# A minibinder across the helix and strand of a DNA repair protein

The surface this binder covers lies on a DNA repair protein, possibly a single domain of it, and consists of an exposed helix, a neighbouring strand and the loops around them. The binder, 66 residues long, lays two helices over this face and runs its N-terminal segment along the strand.

Target sequence: MMSQSLFQVTEIEITYRNPVRPKDRLNVSSPAEAYGILSFSWDYARIGLVEEFKILLMKGNSCIGVSGIASGGAALCPADPKIVFATALKANASSIILAHNHPSGNSRPSDADKAMTQKFFDAGKLLDIAVLDHIILATDNYFSFADEGLMPIGYQKLHPG

Starting binder: SRDNVNLDYLTQSELREIIAGLERKTRTAKRRGNKKMTVKNQSAAEKFKKYLAKRIELDAKYGISD

Predicted structure:
């Protein structure tokens, strides 16, 4: 009962331990490498059935984790920017890579995917947590916004409205 | 599904799973004639293999087992 006291705030504990020196740590420097980690994280029994949204957490060029953010039906799975960036802040990430799957098997981004990428990119700029890429997974392939030149390049969308 | 995976501390077994997955995807891309994806997946697999070899050496040095 003491752990459920009304006078306690919610405690957030982040434990970071890596016995490997920074120069010896795994470097993730390409979309294909990020895809390898993401595909290991993804449930391929469900990749054609359920849309999931995850983030790859980065510090420097080192991947420090994958966090699942949202899971939905066969339709677009909305991801909450508050949860995404709270997760990144808790992990002390310097940057993130967005990821979700297309159950259809077509990894091409929709207009909604592009708009979401822009929104997260802009939020990341405000928080100094760069959004490096958005990777769309399908059963046998992937699409990288960075590889295809679709990541925002820094032009301001924060002023039009 | 492996939500909330801490990748700073991947085990040797987890690294082998990543490598195996990329090798399967390389073979699939090769069968379908997708040269770009074949090279990308193969190159990523080779990087993880080099890291695994280094990790085996480091784990032995620090007395860490999988």
């Amino acid at each position: 009962m003491m752990s459920q006291s009304l006078f306690q705030v919610t405690e957030i504990e982040i434990t970071y331990r890596n016995p490997v020196r920074p120069k010896d740590r795994l470097n993730v420097s390409s979309p294909a490498e990020a895809y390898g980690i993401l595909s290991f994280s993804w449930d391929y029994a469900r990749i054609g059935l359920v849309e999931e949204f995850k983030i790859l957490l980065m510090k420097g060029n080192s991947c420090i984790g994958v966090s699942g953010i949202a899971s939905g039906g066969a339709a677009l799975c909305p991801a909450d920017p508050k949860i995404v960036f709270a997760t990144a802040l808790k992990a002390n990430a310097s940057s993130i890579i967005l990821a979700h799957n297309h159950p259809s098997g077509n990894s091409r981004p929709s207009d909604a995917d592009k708009a979401m990428t822009q929104k997260f990119f802009d939020a990341g700029k405000l928080l100094d947590i760069a959004v490096l890429d958005h990777i769309i997974l399908a059963t046998d392939n992937y699409f990288s916004f960075a590889d295809e030149g679709l990541m925002p390049i820094g032009y301001q969308k924060l002023h039009p409205g | 599904s492996r939500d909330n995976v801490n990748l700073d501390y991947l085990t040797q077994s987890e690294l082998r799973e990543i490598i195996a997955g990329l090798e399967r995807k390389t073979r699939t891309a090769k069968r379908r004639g997708n040269k770009k994806m074949t090279v990308k997946n193969q190159s990523a697999a080779e990087k993880f293999k080099k890291y695994l070899a280094k990790r085996i050496e480091l784990d032995a040095k620090y007395g860490i087992s999988d």

All structures and outcomes here are model predictions, and experiments might show something different. Each trial mutates the current lead, the best design so far, and mutations carry forward only when a variant takes its place.

## The N-terminal segment and helix 2

Trial 1 combines S1G, D8E and K40A, and the binder is predicted to be far tighter than the starting design. In a shifted pose, binder Glu8 forms salt bridges with target Lys23 and Arg25, whereas Asp8 lay against target Tyr16, Asn18 and Ile64. The longer acid plausibly suits this basic loop. The binder gives up Ser1's hydrogen bond to target Lys54 and Lys40's salt bridge to target Asp147. No mutation can be credited alone, and all three enter the current lead.

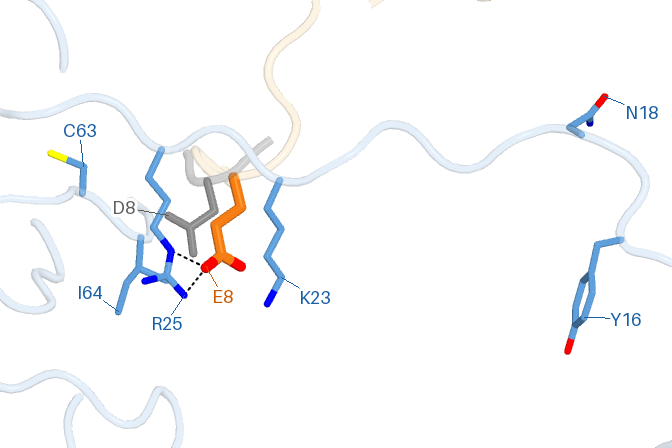
D8E near target Tyr16, Asn18, Lys23 and Arg25, with the old side chain gray, the new one orange and target residues blue. In every panel, a dashed line is a polar contact in that particular model; the text follows the consensus of the predictions, so the two can differ.

Trial 2 brings R2S, V5F and D59N, which are predicted to reduce binding sharply. Binder Val5 touched target Phe40 and paired its backbone with target Val66; Phe5 instead meets target Thr87 and Ala91 as the pose moves. Binder Arg2's backbone bonds to target Ser41 disappear, as does Asp59's salt bridge to target Arg21. Disrupted strand pairing is a reasonable, though unisolated, explanation.

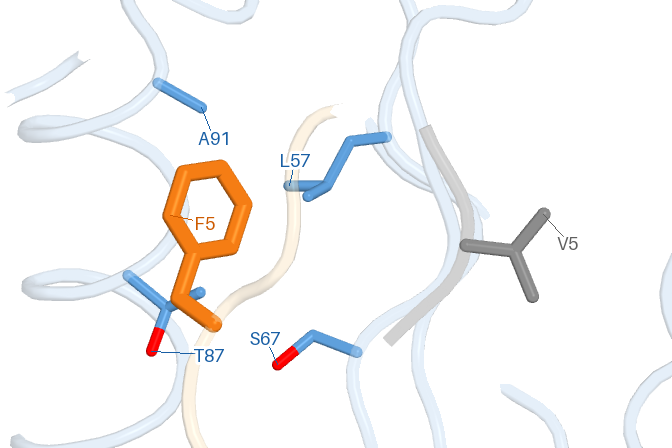
V5F near target Leu57, Thr87 and Ala91, with the old binder laid onto the new pose.

For trial 3, V5S with A40F, we'd expect much weaker binding than the current lead's. Binder Phe40 gains contact with target Pro31, Ala32, Tyr35 and Tyr142, but Ser5 only grazes the strand, and the backbone bonds at binder positions 3, 5 and 7 vanish. Valine favours strand geometry more than serine does, so the new aromatic contact may be no compensation for a frayed strand.

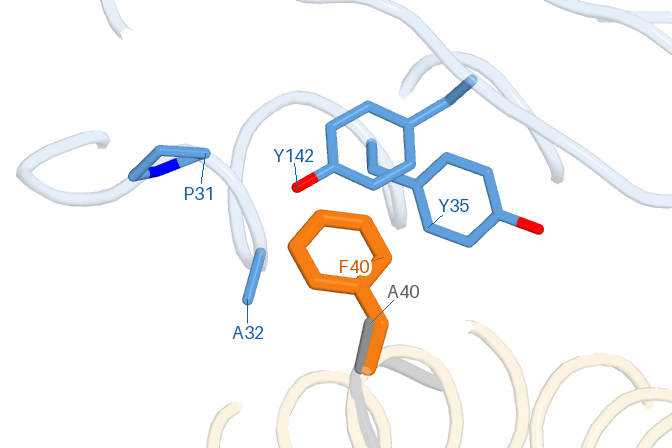
A40F near target Pro31, Ala32, Tyr35 and Tyr142, with the old binder laid onto the new pose.

## Helix 1 and the N-terminal loops

Trial 4 sets K25A against the current lead, and the prediction is stronger binding. Binder Ala25 touches target Tyr35 just as the lysine did, and binder Leu22 now reaches that ring too. A methyl group seems sufficient here, perhaps sparing the cost of confining a long, charged side chain. K25A is carried forward.

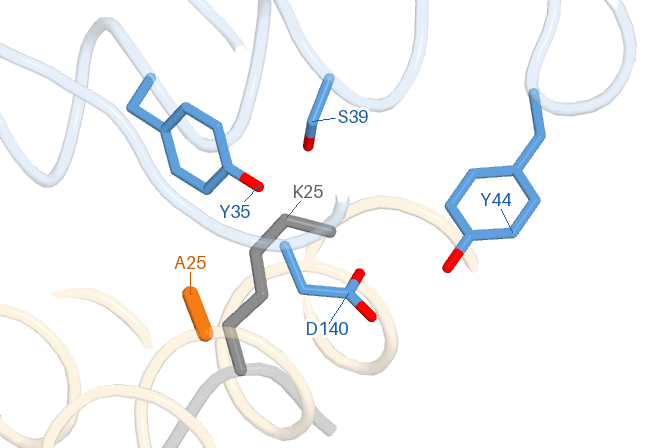
K25A near target Tyr35, Ser39, Tyr44 and Asp140.

With G1A and E17G in trial 5, predicted binding is on par with the current lead, which stays. Binder Gly1 only brushed the target around Ser41, and Ala1 finds no steady partner. Gly17 loses most of Glu17's contact with target Phe40, suggesting that this contact is dispensable.

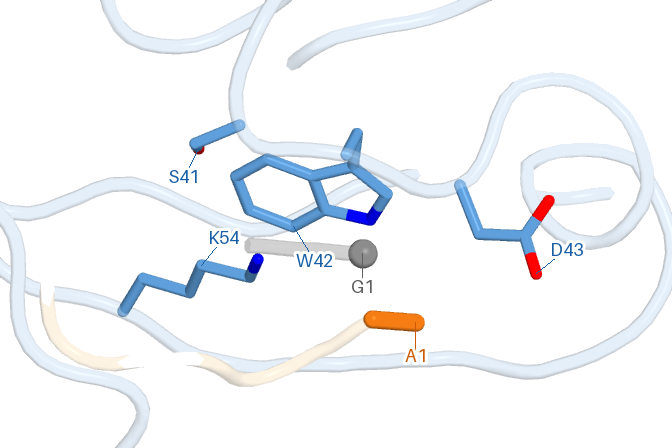
G1A near target Ser41, Trp42, Asp43 and Lys54.

Trial 6 pairs L10Y with E14D, which together improve predicted binding. Binder Leu10 lay between target Leu26 and Phe40; Tyr10 extends along target Asp24, Arg25 and Leu26 and hydrogen-bonds to the Asp24 backbone. Tyrosine offers this loop both a broad ring and a polar tip. Binder Asp14 keeps the contact with target Phe40, and binder Leu15 gains one with target Leu26. Both mutations join the current lead.

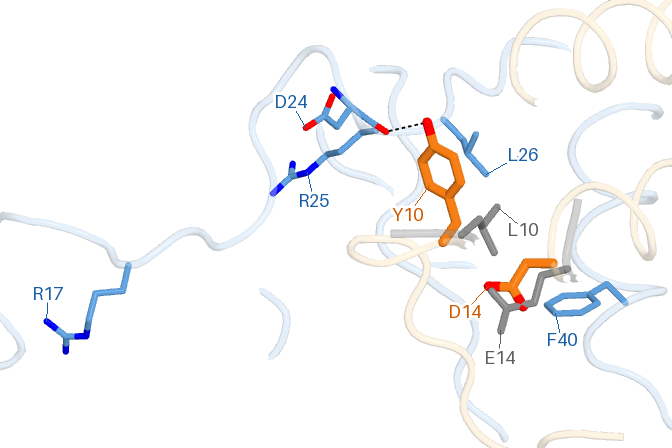
L10Y and E14D near target Asp24, Arg25, Leu26 and Phe40.

For trial 7, G1N with D3G, we'd expect binding much like the current lead's, so neither is kept. Binder Asn1 makes no lasting contact. Gly3 loses Asp3's salt bridge to target Lys54 and backbone bond to target Gly68, but also removes an acid from beside target Glu52. Those effects may roughly cancel.

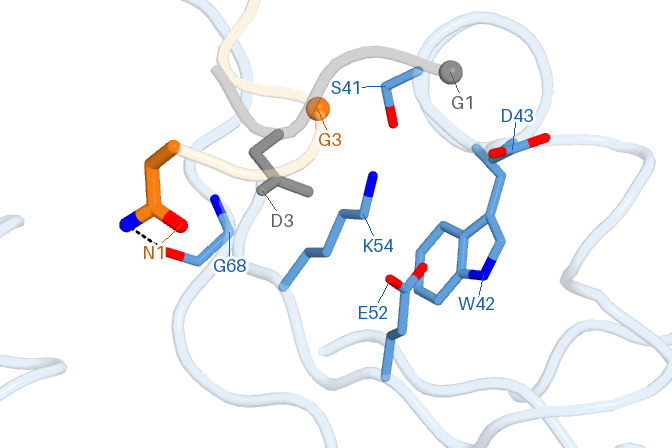
D3G and G1N near target Ser41, Glu52, Lys54 and Gly68.

## The two-helix face and its flanking loops

In trial 8, D3H, L22I and A44S come out far weaker than the current lead in the prediction. Binder His3 retains the backbone bond to target Gly68 but not the Lys54 salt bridge. Ile22 trades target Tyr35 for Ala32, while Ser44 leaves target Ala32 and hydrogen-bonds to target Ser30. A hydroxyl may fit poorly where alanine sat against the target helix, but the contacts do not single out a cause.

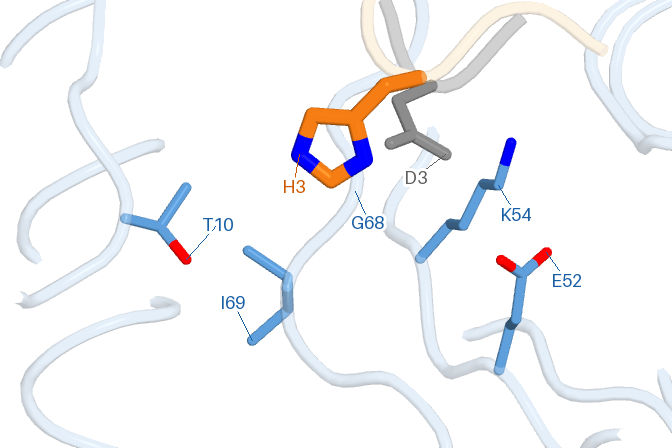
D3H near target Glu52, Lys54 and Gly68.

Trial 9 makes Y10L, A25K and A40G, and the modelled binder is much looser. Binder Leu10 falls back onto target Phe40, abandoning the Asp24 to Leu26 loop. Lys25 gains a hydrogen bond to target Tyr44, and Gly40, like the alanine, scarcely reaches target Ala32. Two of these mutations undo earlier changes, and glycine may also destabilize helix 2, so all three could contribute.

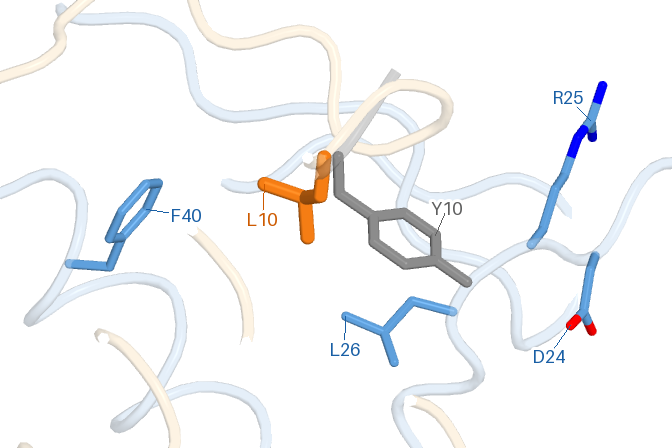
Y10L near target Asp24, Arg25, Leu26 and Phe40.

Trial 10 introduces Y9W and K47W, and predicted binding drops steeply. The variant cannot be placed reliably on the target, so there are no new contacts to read. In the current lead, binder Tyr9 has no steady partner, whereas Lys47 hydrogen-bonds to target Asn27 and Ser29 and forms a salt bridge with target Glu33. Tryptophan could not reproduce that network, making K47W the likelier cause.

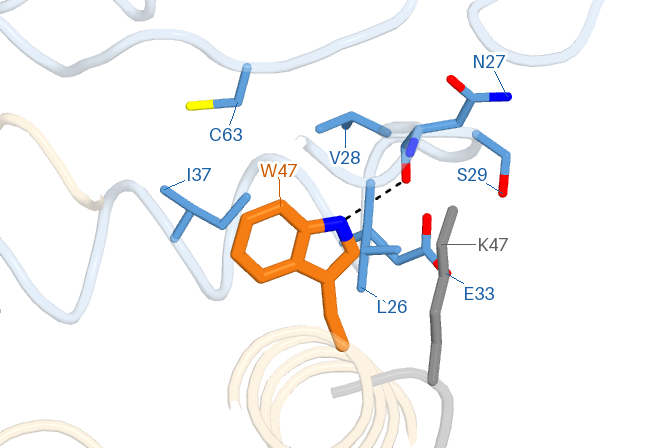
K47W near target Asn27, Ser29 and Glu33.

For trial 11, with R2K, R32Y and K36V, we'd expect essentially unchanged binding, and the current lead stands. Binder Lys2 preserves the backbone pairing with target Ser41, which needs no particular side chain. Tyr32 skims target Asn141 as the arginine did, and Val36 gives up only a marginal approach to target Asp147.

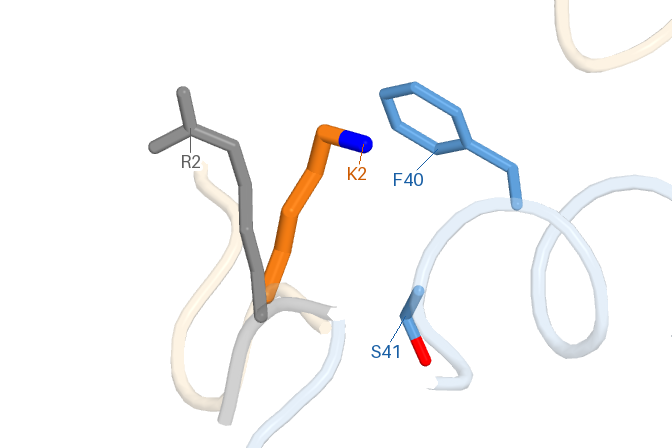
R2K near target Phe40 and Ser41.

Trial 12, G33K with N41L, is computed to be equivalent to the current lead and is not retained. Binder position 33 stays off the target. Leu41 loses Asn41's hydrogen bond to target Tyr142 but rests against both that ring and target Tyr35, apparently an even exchange of polar for hydrophobic contact.

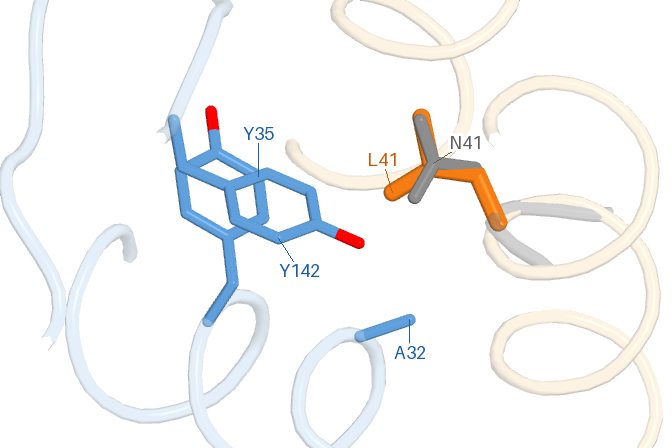
N41L near target Ala32, Tyr35 and Tyr142.

Trial 13 carries L22Y and N41W, and the binder is predicted to be far looser. Binder Tyr22 hydrogen-bonds to the backbone of target Gly36 but leaves Tyr35, while Trp41 meets target Tyr35 and loses Tyr142. The pose shifts, and binder Ile18 parts from target Gly36 and Ile37. One or both rings are probably too bulky to let the helices sit close.

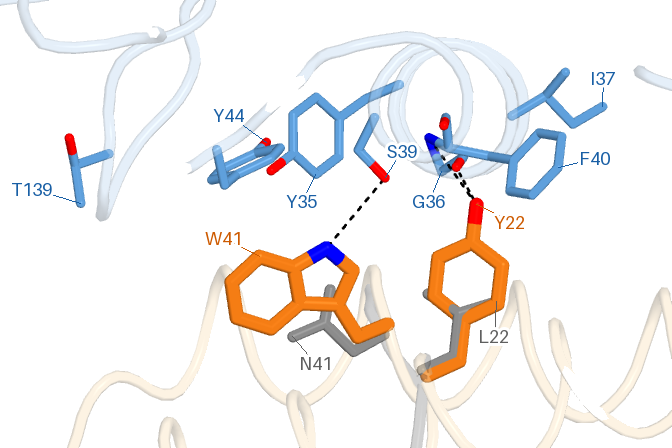
L22Y and N41W near target Tyr35, Gly36 and Ile37, with the old binder laid onto the new pose.

## Around target Leu26 and Phe40

Trial 14 combines N6W and Y51F, which reduce predicted binding. Binder Asn6 hardly reached target Ile64, and Trp6 finds new contact with target Leu57 and Ala91. Phe51 still touches target Leu26 but cannot make Tyr51's hydrogen bond to the backbone of target Asn27.

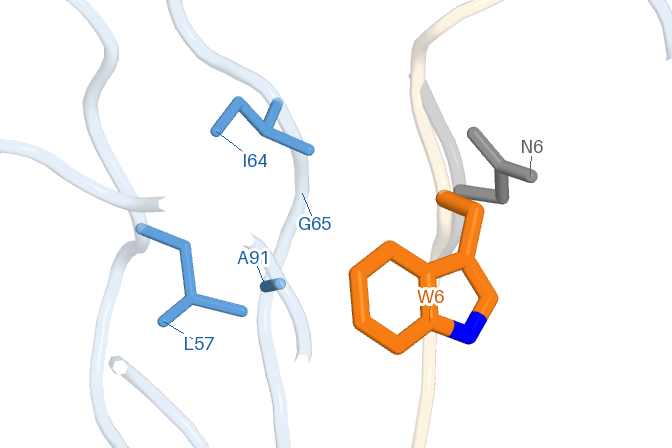
N6W near target Leu57, Ile64 and Ala91.

For trial 15, Y51F alone, we'd again expect weaker binding than the current lead's. The binder's ring lies against target Asp24 and Leu26, yet the bond to the Asn27 backbone is gone, and some N-terminal contacts lapse too. Since only a hydroxyl has been removed, its hydrogen bond probably matters, and this mutation could account for trial 14 as well.

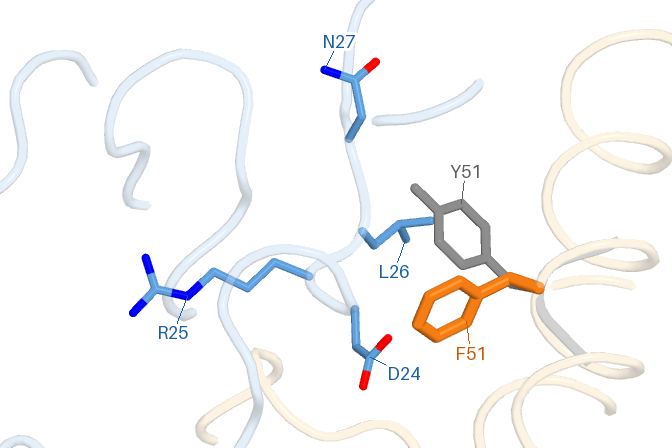
Y51F near target Asp24, Leu26 and Asn27.

Trial 16 sets D14E against the current lead, and the prediction is weaker binding. Binder Glu14 keeps the contact with target Phe40 and even adds a salt bridge to target Arg17. However, binder Leu7 leaves target Leu26 for Ile14 and Tyr16, and binder Asp3 loses its backbone bond to target Gly68. The longer acid may favour a poorer arrangement of the N-terminal segment. This reversal suggests that E14D contributed in trial 6.

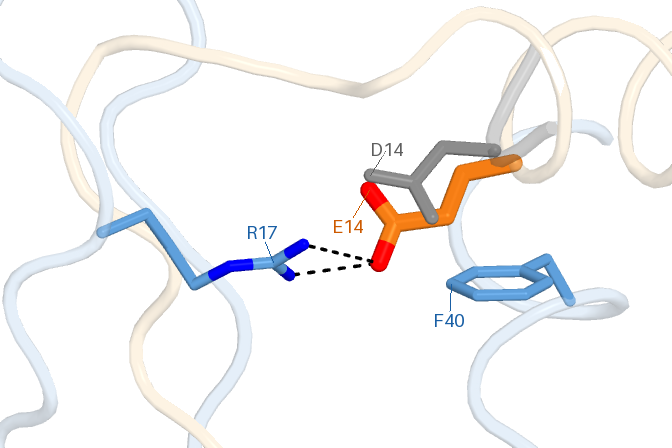
D14E near target Arg17 and Phe40.

## The Tyr142 region and the loop after the strand

With L22I, R32H and N41D in trial 17, the binder is predicted to match the current lead, which remains in place. Binder Ile22 keeps target Gly36 while losing Tyr35, His32 stays peripheral, and Asp41 hydrogen-bonds to target Tyr142 as asparagine did. Tolerance of isoleucine here points toward D3H or A44S in trial 8, though the accompanying mutations differ.

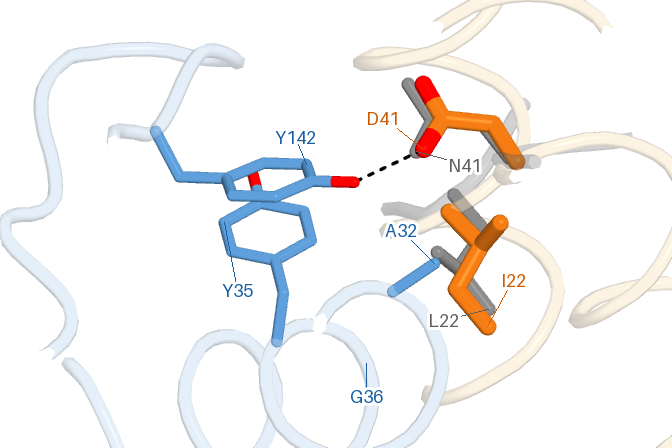
L22I and N41D near target Tyr35, Gly36 and Tyr142.

Trial 18 makes N6Q and E8Y, and modelled binding falls. Neither new side chain holds a steady contact, and the pose shifts. Binder Asn6 had little to lose, but Glu8 supplied a salt bridge to target Arg25 and a contact with target Ile64. Removing the acid is the more plausible cause, consistent with trial 1.

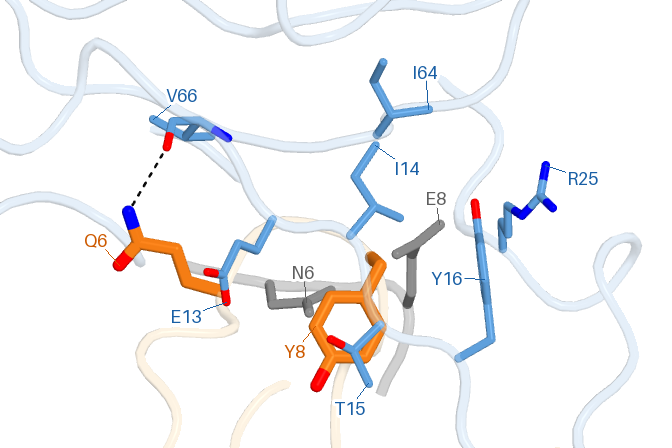
E8Y and N6Q near target Tyr16, Arg25 and Ile64.

For trial 19, Y9R, we'd expect binding on par with the current lead's, and it is not kept. Binder Tyr9 had no steady contact, and Arg9 only brushes target Arg21. This tolerance supports, without proving, the suspicion of K47W in trial 10.

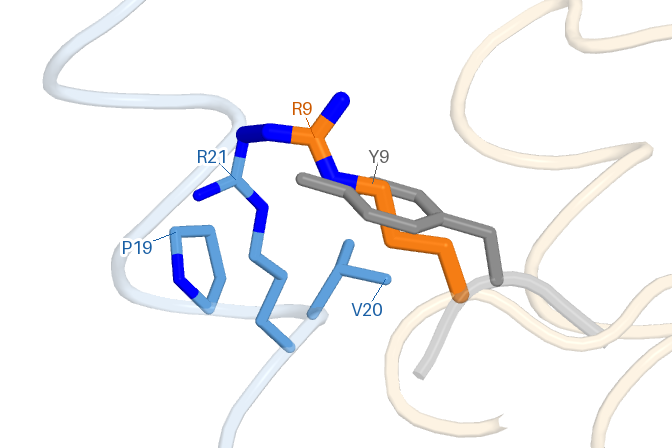
Y9R near target Pro19, Val20 and Arg21.

## The whole interface

The best design is the one from trial 6, carrying S1G, D8E, L10Y, E14D, K25A and K40A. It is predicted to bind far better than the starting binder, with a confidently modelled interface.

Final binder: GRDNVNLEYYTQSDLREIIAGLERATRTAKRRGNKKMTVANQSAAEKFKKYLAKRIELDAKYGISD

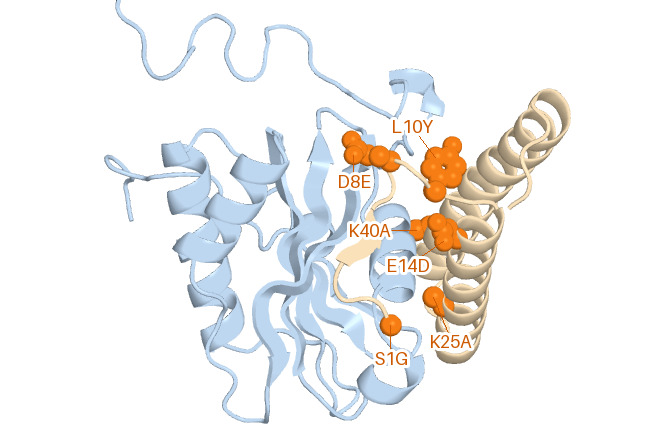
The final complex, with the target pale blue, the binder pale orange and side chains that differ from the start as orange spheres.

The predictions favor a binder whose N-terminal backbone pairs with the target strand from Ile64 to Gly68, with valine at binder position 5. Binder Leu7, Ile18 and Phe48 cover the hydrophobic patch formed by target Leu26, Ile37 and Phe40. Against the target helix, the preference appears to be for compact side chains: alanine at binder positions 25 and 44, leucine or isoleucine at 22, and a medium-sized residue at 41.

The target loop from Asp24 to Ser29 calls for specific polar partners. The favored binder residues are glutamate at 8 for target Arg25, tyrosines at 10 and 51 to bond to the loop's backbone, and lysine at 47 for target Asn27, Ser29 and Glu33. Binder position 14 does better with aspartate than glutamate, while positions 1, 9, 17, 32, 33 and 36 appear permissive.

The predictions argue against disturbing the strand pairing, replacing binder Lys47 with a bulky ring, removing the Tyr51 hydroxyl, or putting large aromatics at both 22 and 41. An added contact seems worth little here if it displaces those that hold the binder in position.